The target was pseudouridine 5'-phosphatase from Arthropoda.

Target sequence: MQYKKVSHVLFDLDGLLLDSETLYTEAFTTVCAKYNKTFTWELKASLLGFQGHECAEKIVKTLDLPITKEEFMKECFKIYEVLFPKVQLMPGARKLVEHLHKKGVPIALATSSSKDSVDMKMQNHKYLLNLFHHLTMGSSDPEVTKGKPDPAIFLVCASRFPDKPKPENCLVFEDAVNGVKAACAANMQVVVVPDPRIDSTLLQDATVVLKSLEDFEPQLFGLPAYD

Starting minibinder sequence: MTILEEMIELERRQPGALKMLFFASDFAWESADSGDPGGREFLRSVIASFDLTPSLRRLFSAIAGPDEAEHDAAMLELKRLRAELDRARQ

In silico complex, binder last:
Amino acid sequence: MQYKKVSHVLFDLDGLLLDSETLYTEAFTTVCAKYNKTFTWELKASLLGFQGHECAEKIVKTLDLPITKEEFMKECFKIYEVLFPKVQLMPGARKLVEHLHKKGVPIALATSSSKDSVDMKMQNHKYLLNLFHHLTMGSSDPEVTKGKPDPAIFLVCASRFPDKPKPENCLVFEDAVNGVKAACAANMQVVVVPDPRIDSTLLQDATVVLKSLEDFEPQLFGLPAYD
Amino acid sequence: MTILEEMIELERRQPGALKMLFFASDFAWESADSGDPGGREFLRSVIASFDLTPSLRRLFSAIAGPDEAEHDAAMLELKRLRAELDRARQ
Repeated sequence: MQYKKVSHVLFDLDGLLLDSETLYTEAFTTVCAKYNKTFTWELKASLLGFQGHECAEKIVKTLDLPITKEEFMKECFKIYEVLFPKVQLMPGARKLVEHLHKKGVPIALATSSSKDSVDMKMQNHKYLLNLFHHLTMGSSDPEVTKGKPDPAIFLVCASRFPDKPKPENCLVFEDAVNGVKAACAANMQVVVVPDPRIDSTLLQDATVVLKSLEDFEPQLFGLPAYD
Repeated sequence: MTILEEMIELERRQPGALKMLFFASDFAWESADSGDPGGREFLRSVIASFDLTPSLRRLFSAIAGPDEAEHDAAMLELKRLRAELDRARQ
């Protein structure tokens, strides 16, 4: 099977290149432990599909924590600052980024995160950041006027390559439903590597769904094959 | 005092405040496109946690507020100020 050929690649950061799930789990566990409560795997599993605010509400209510959901989120934020420098790359992320760069494929980062957040999370992975032609950091970028699922971040990111690729010549790597929607709205193909707990029917618009970046076959998109 | 100078002073007086306000603003901005009001509710709680100047309170309250045009304008201004802050800290 062969997909439409692409010439440029755009990468999301959190959940795709970086293992953000481990960071969130550790933060939730740490805050709950301050109040002598255990963040169980069962509770974690029940949070599937919830966003951060909804997760905090469910955790506080389920564990009967003596703090509000807003206080829970503030405590988590303080823990995130400690944890950000420790975050690890997702399996296959380094191999893929290094491969595409070595083969001369133009690559860029397209993240909702701010410059401060990217600098903190990637401080032990700066070599990898240097392989990207440019970084588009939505929360810090005035030209990115709306967040995902709006296509702005991918369109802006693509427009900053010198050769101005058409959207249909771009391939997006994402992990999240809103990112898939944003890529589709941008008229780009998208490889999604989702949390396995995400309902697969929400990802039907993705060009391909992978369990891991390790499963990606660049030649199916007309990109140079791995050696 | 400019808003940039007020941000620098806020961080000096209340360490961590600016980072938490930026985090909450990012969350409010990302959540707005999904239709989830929880990000704005969280930002309002963060605003209430710190002693903000009238100018900073207006800026962040507009991001947390219900008027989409004001939200969009305030978020754009915040992005510009953060870029200026980064240059000032070089």

Every structure and binding effect described here was computed, not measured.

The first mutant carried alanine in place of Trp29 and tyrosine in place of Lys79, and the binder's predicted hold on the target was far weaker. Trp29, on helix 2, had rested against target Gly138 and the loop from Val144 to Gly147. Lys79, on helix 5, had hydrogen-bonded to the target backbone at Gly138, Asp141 and Val144. The mutant could not be placed reliably, and neither substitution could be blamed individually. The starting design remained the parent sequence.

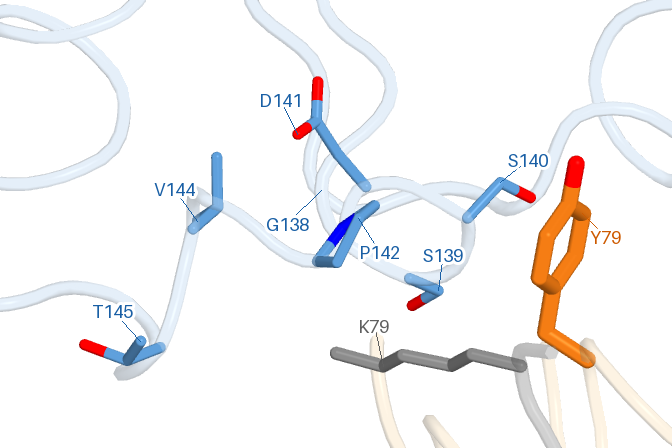
Tyrosine (orange) in place of Lys79 (gray), with target residues including Gly138, Asp141 and Val144 in blue. Only one of the repeated predictions is pictured each time, with dashes for its possible hydrogen bonds; the description keeps to bonds found in a majority of the models.

With aspartate in place of Gly38, predicted affinity came out about even with the parent sequence. This helix 3 glycine had only grazed target His53. Aspartate packed against it without evident benefit and was not kept.

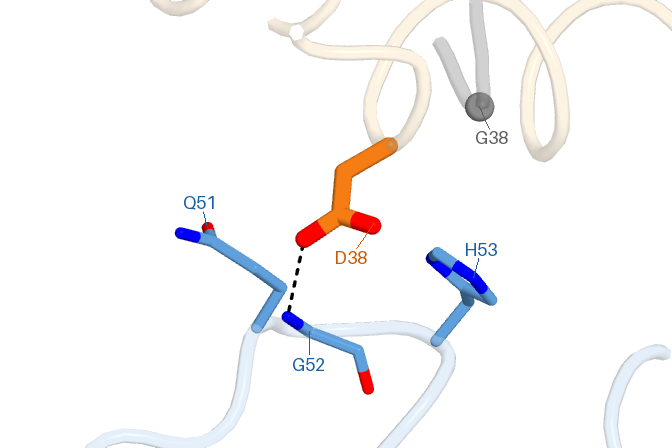
Aspartate in place of Gly38, with target Gln51, Gly52 and His53.

With leucine in place of Asp26, interaction with the target was predicted to be strongly disfavoured. Asp26, on helix 2, had lain against target Ser139, and the discarded mutant yielded no trustworthy complex. A hydrophobic side chain may have suited this polar site poorly.

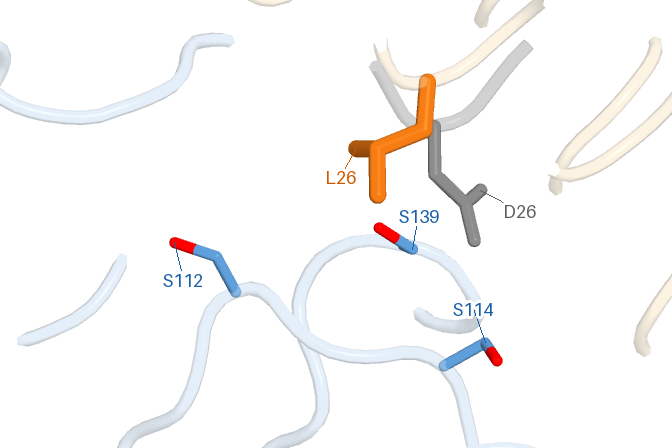
Leucine in place of Asp26, with target Ser112, Ser114 and Ser139.

When leucine was put in place of Phe23, computed affinity fell. The helix 2 phenylalanine had packed against target Phe77 and Tyr80. Leucine's contacts could not be established, but it probably matched those rings less well than a flat aromatic side chain. Phe23 stayed.

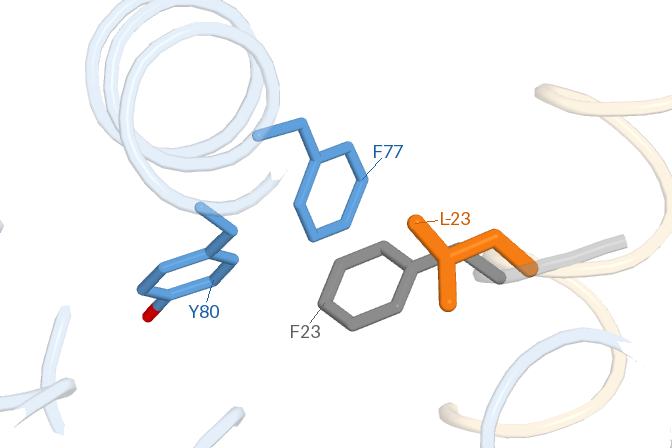
Leucine in place of Phe23, with target Phe77 and Tyr80.

In the mutant with aspartate in place of Ser49, the binder's modelled hold was far stronger. A hydrogen bond from helix 3 to target Lys74 became a salt bridge, and binder Asp72 gained another with target Lys146. Pairing these lysines with negative charges plausibly explained the gain. This mutant became the parent sequence.

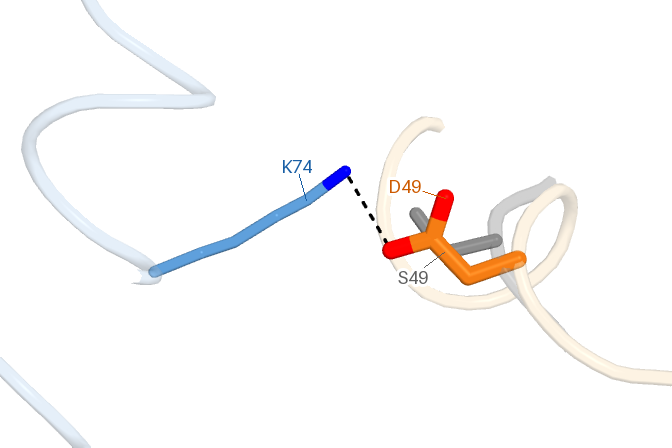
Aspartate in place of Ser49, with target Lys74.

The predicted affinity of the mutant with tyrosine in place of Leu76 was roughly level with that of the parent sequence. Either side chain reached from helix 5 to target Pro142, so the larger ring apparently added little. Leucine was retained.

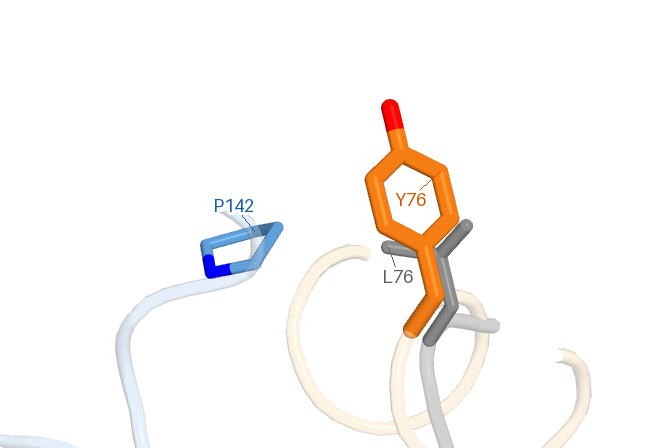
Tyrosine in place of Leu76, with target Pro142.

With alanine in place of Asp33, the modelled interaction was favoured. The helix 2 aspartate had made no lasting contact, whereas alanine settled against target Gly147. A methyl group can approach backbone without the cost of stripping water from a charge, and alanine also suits helices, so either property may have helped. Ala33 joined Asp49 in the parent sequence.

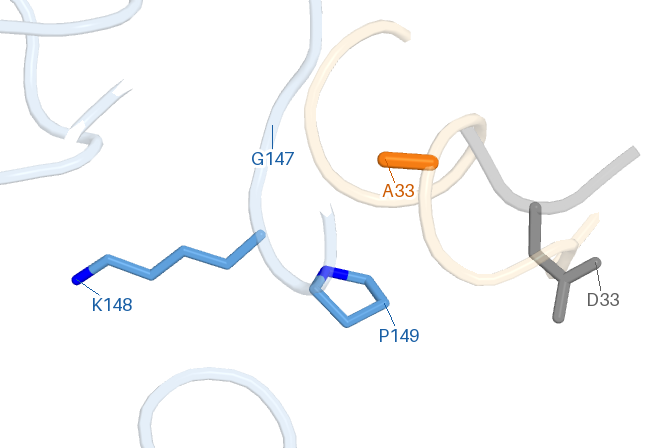
Alanine in place of Asp33, with target Gly147, Lys148 and Pro149 and the old binder superimposed on the new pose.

Putting aspartate in place of Phe23 lowered predicted affinity. Aspartate still touched target Phe77 but lost Tyr80, and binder Arg82 lost its salt bridge to target Asp116. New packing by binder Lys19, Met20 and Phe42 did not compensate. As with leucine, losing the ring seemed costly, and the mutant was dropped.

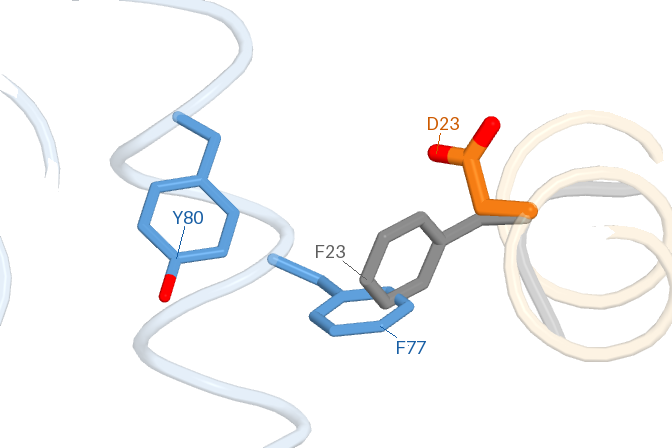
Aspartate in place of Phe23, with target Phe77 and Tyr80.

With threonine in place of Ser34, the binder's computed hold was essentially unchanged. Both residues, on helix 2, merely brushed target Lys148, Pro149 and Asn178. A hydrogen bond appeared between binder Asp36 and target His53 without evident benefit, and the parent sequence stood.

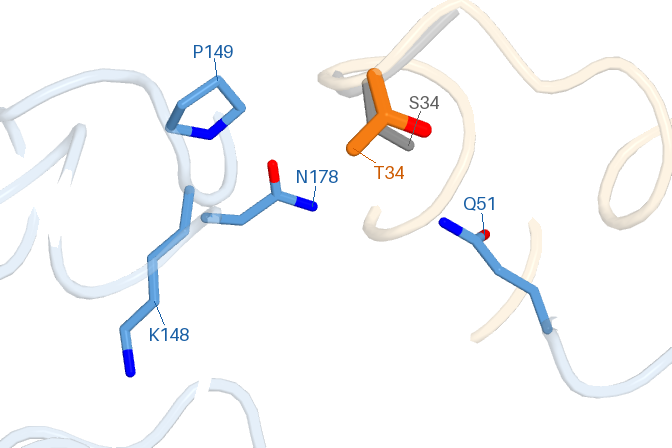
Threonine in place of Ser34, with target Gln51, Lys148, Pro149 and Asn178.

For the mutant with leucine in place of Asp26 and tyrosine in place of Glu30, expected affinity came out far behind the parent sequence. On helix 2, leucine still met target Ser139, while tyrosine added a hydrogen bond to the backbone of target Ser112 and packing on Gly147. Elsewhere, losses included binder Lys19's salt bridge to target Glu81 and binder Phe23's contact with target Tyr80. Leucine alone had already been very damaging, so tyrosine's share was unclear. Neither was kept.

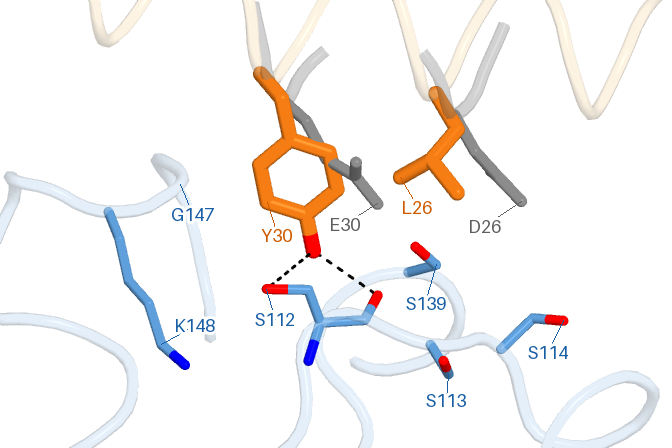
Tyrosine in place of Glu30 and leucine in place of Asp26, with target residues including Ser112, Ser139 and Gly147.

With proline in place of Asp36, interaction was predicted to be disfavoured. This binder loop residue had only skimmed target Gln51 and His53, and proline made no persistent contact. Such faint contacts hardly explained the loss, though proline may have constrained the loop unfavourably. Asp36 remained.

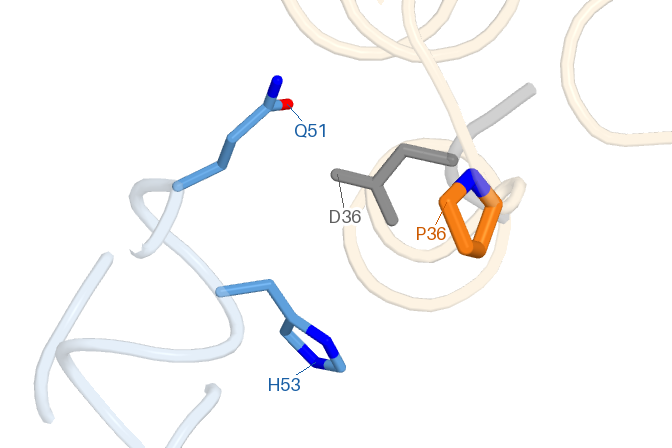
Proline in place of Asp36, with target Gln51 and His53.

When glutamate was put in place of Asp72, modelled affinity held about steady. Both acids bridged from helix 5 to target Lys146, suggesting that the flexible lysine accommodated either length. New hydrogen bonds from binder Trp29 and Asp36 brought no clear advantage, and aspartate stayed.

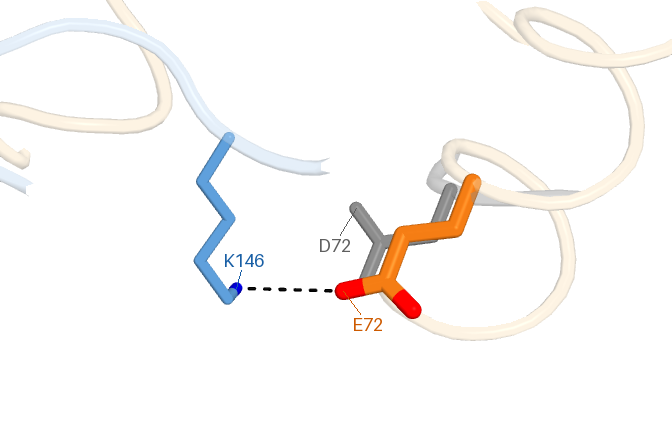
Glutamate in place of Asp72, with target Lys146.

In the mutant with glutamine in place of Glu30 and threonine in place of Ser34, the binder's predicted hold was stronger. Glutamine preserved the packing on target Ser112 and added hydrogen bonds to that residue's backbone and to target Ser139. Binder Asp26 also gained a hydrogen bond to target Ser114. Thr34 remained peripheral and had been neutral alone, so glutamine was the likelier cause, perhaps because an amide can donate hydrogen bonds where a carboxylate cannot. Both substitutions entered the parent sequence.

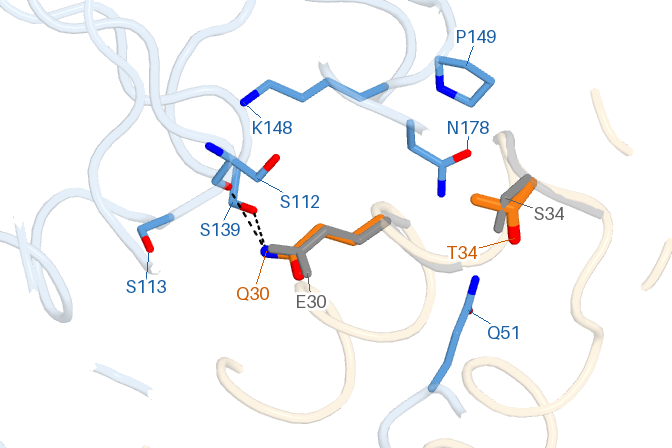
Glutamine in place of Glu30 and threonine in place of Ser34, with target residues including Ser112, Ser139 and Lys148.

With threonine in place of Asp26 and tyrosine in place of Glu68, computed affinity came out behind the parent sequence. Threonine stayed against target Ser139 but lost the hydrogen bond to Ser114, and binder Gln30 lost its bond to target Ser139. Position 68, on helix 5, had no stable contact before or after. This pointed to position 26 without isolating it, and both substitutions were set aside.

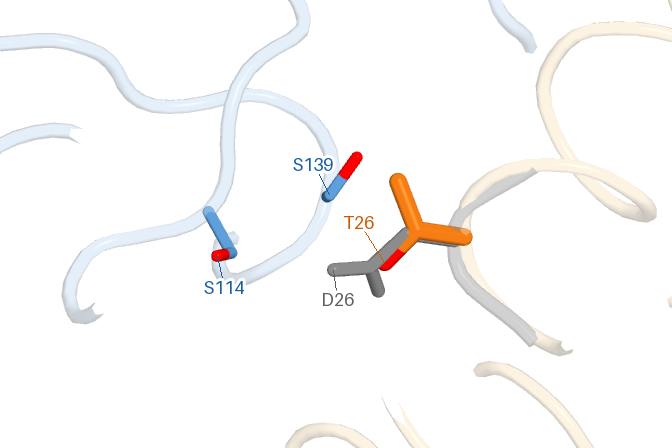
Threonine in place of Asp26, with target Ser114 and Ser139.

With tyrosine in place of Phe23, the predicted interaction was largely unaffected. Tyrosine maintained the packing on target Phe77 and Tyr80, which, alongside the leucine and aspartate results, suggested that the aromatic ring was what mattered. The parent sequence kept phenylalanine.

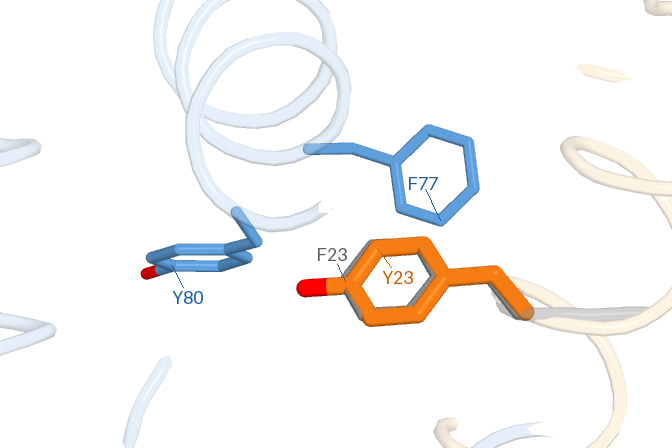
Tyrosine in place of Phe23, with target Phe77 and Tyr80.

Putting asparagine in place of Phe22 left expected affinity about where it was. A glancing contact from helix 2 to target Asp116 disappeared, and binder Arg82 traded its salt bridge with that residue for a hydrogen bond to the backbone of target Ser139. Position 22 appeared peripheral, and the substitution was not adopted.

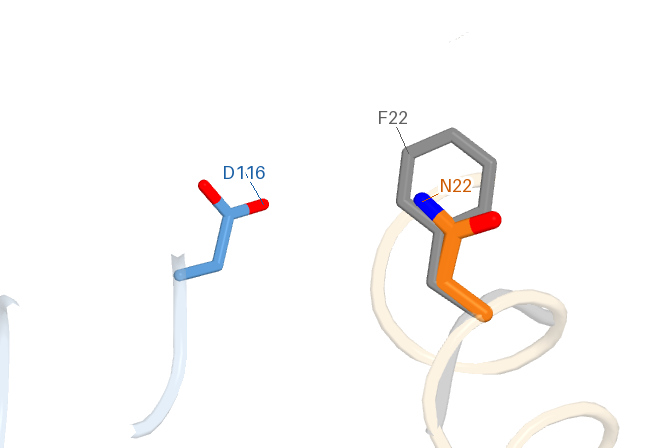
Asparagine in place of Phe22, with target Asp116.

In the mutant with glutamine in place of Lys79, the binder's modelled hold was weaker. Lysine's hydrogen bonds to the target backbone at Gly138, Asp141 and Val144 gave way to a backbone bond at Ser139, and packing on Asp141 and Pro142 vanished. Glutamine probably lacked the reach and charged tip needed to engage the loop's carbonyls together. Lys79 was retained.

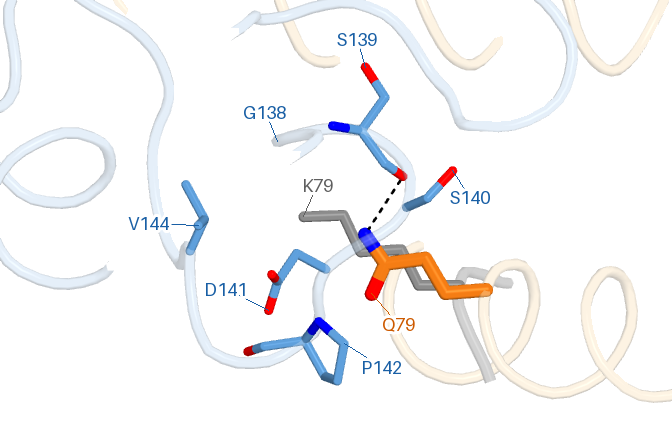
Glutamine in place of Lys79, with target Gly138 through Pro142 and Val144.

With serine in place of Lys19, predicted affinity came out about even with the parent sequence. Serine, on helix 2, still touched target Phe77 but gave up the salt bridge to Glu81. That pair seemed dispensable, as ion pairs exposed to water often are. The substitution was not carried forward.

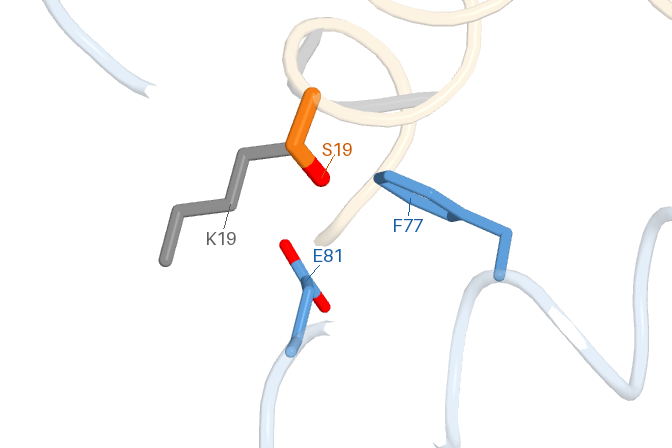
Serine in place of Lys19, with target Phe77 and Glu81.

The best design overall carried glutamine in place of Glu30, alanine in place of Asp33, threonine in place of Ser34 and aspartate in place of Ser49. It was predicted to bind far better than the start, with a confidently modelled interface.

Final sequence: MTILEEMIELERRQPGALKMLFFASDFAWQSAATGDPGGREFLRSVIADFDLTPSLRRLFSAIAGPDEAEHDAAMLELKRLRAELDRARQ

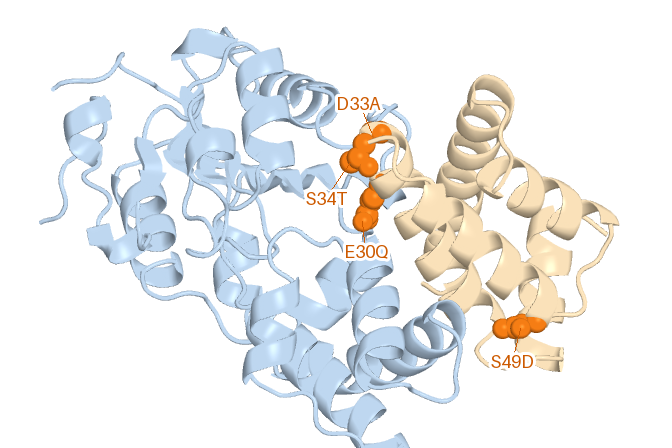
The whole final complex, with the target pale blue, the binder pale orange and side chains that differ from the start as orange spheres.

The predictions favoured a binder that met each part of this target with matching chemistry. The target's Lys74 and Lys146 were paired with acids: aspartate at binder position 49, which gave the largest gain, and aspartate or glutamate at 72. Target Phe77 and Tyr80 preferred an aromatic ring at binder position 23. Target Ser112, Ser114 and Ser139 suited the hydrogen-bonding side chains of binder Asp26 and Gln30. The target stretch from Gly138 to Gly147 was best served by binder Lys79 and a small, uncharged Ala33, with Trp29 packing broadly, although its contribution was never isolated.

The substitutions tried at binder positions 19, 22, 34, 38 and 76 made little predicted difference, even when a contact was added or removed. The predictions argued against removing the ring at 23, putting leucine or probably threonine at 26, placing proline in the loop at 36, and giving up the lysine at 79.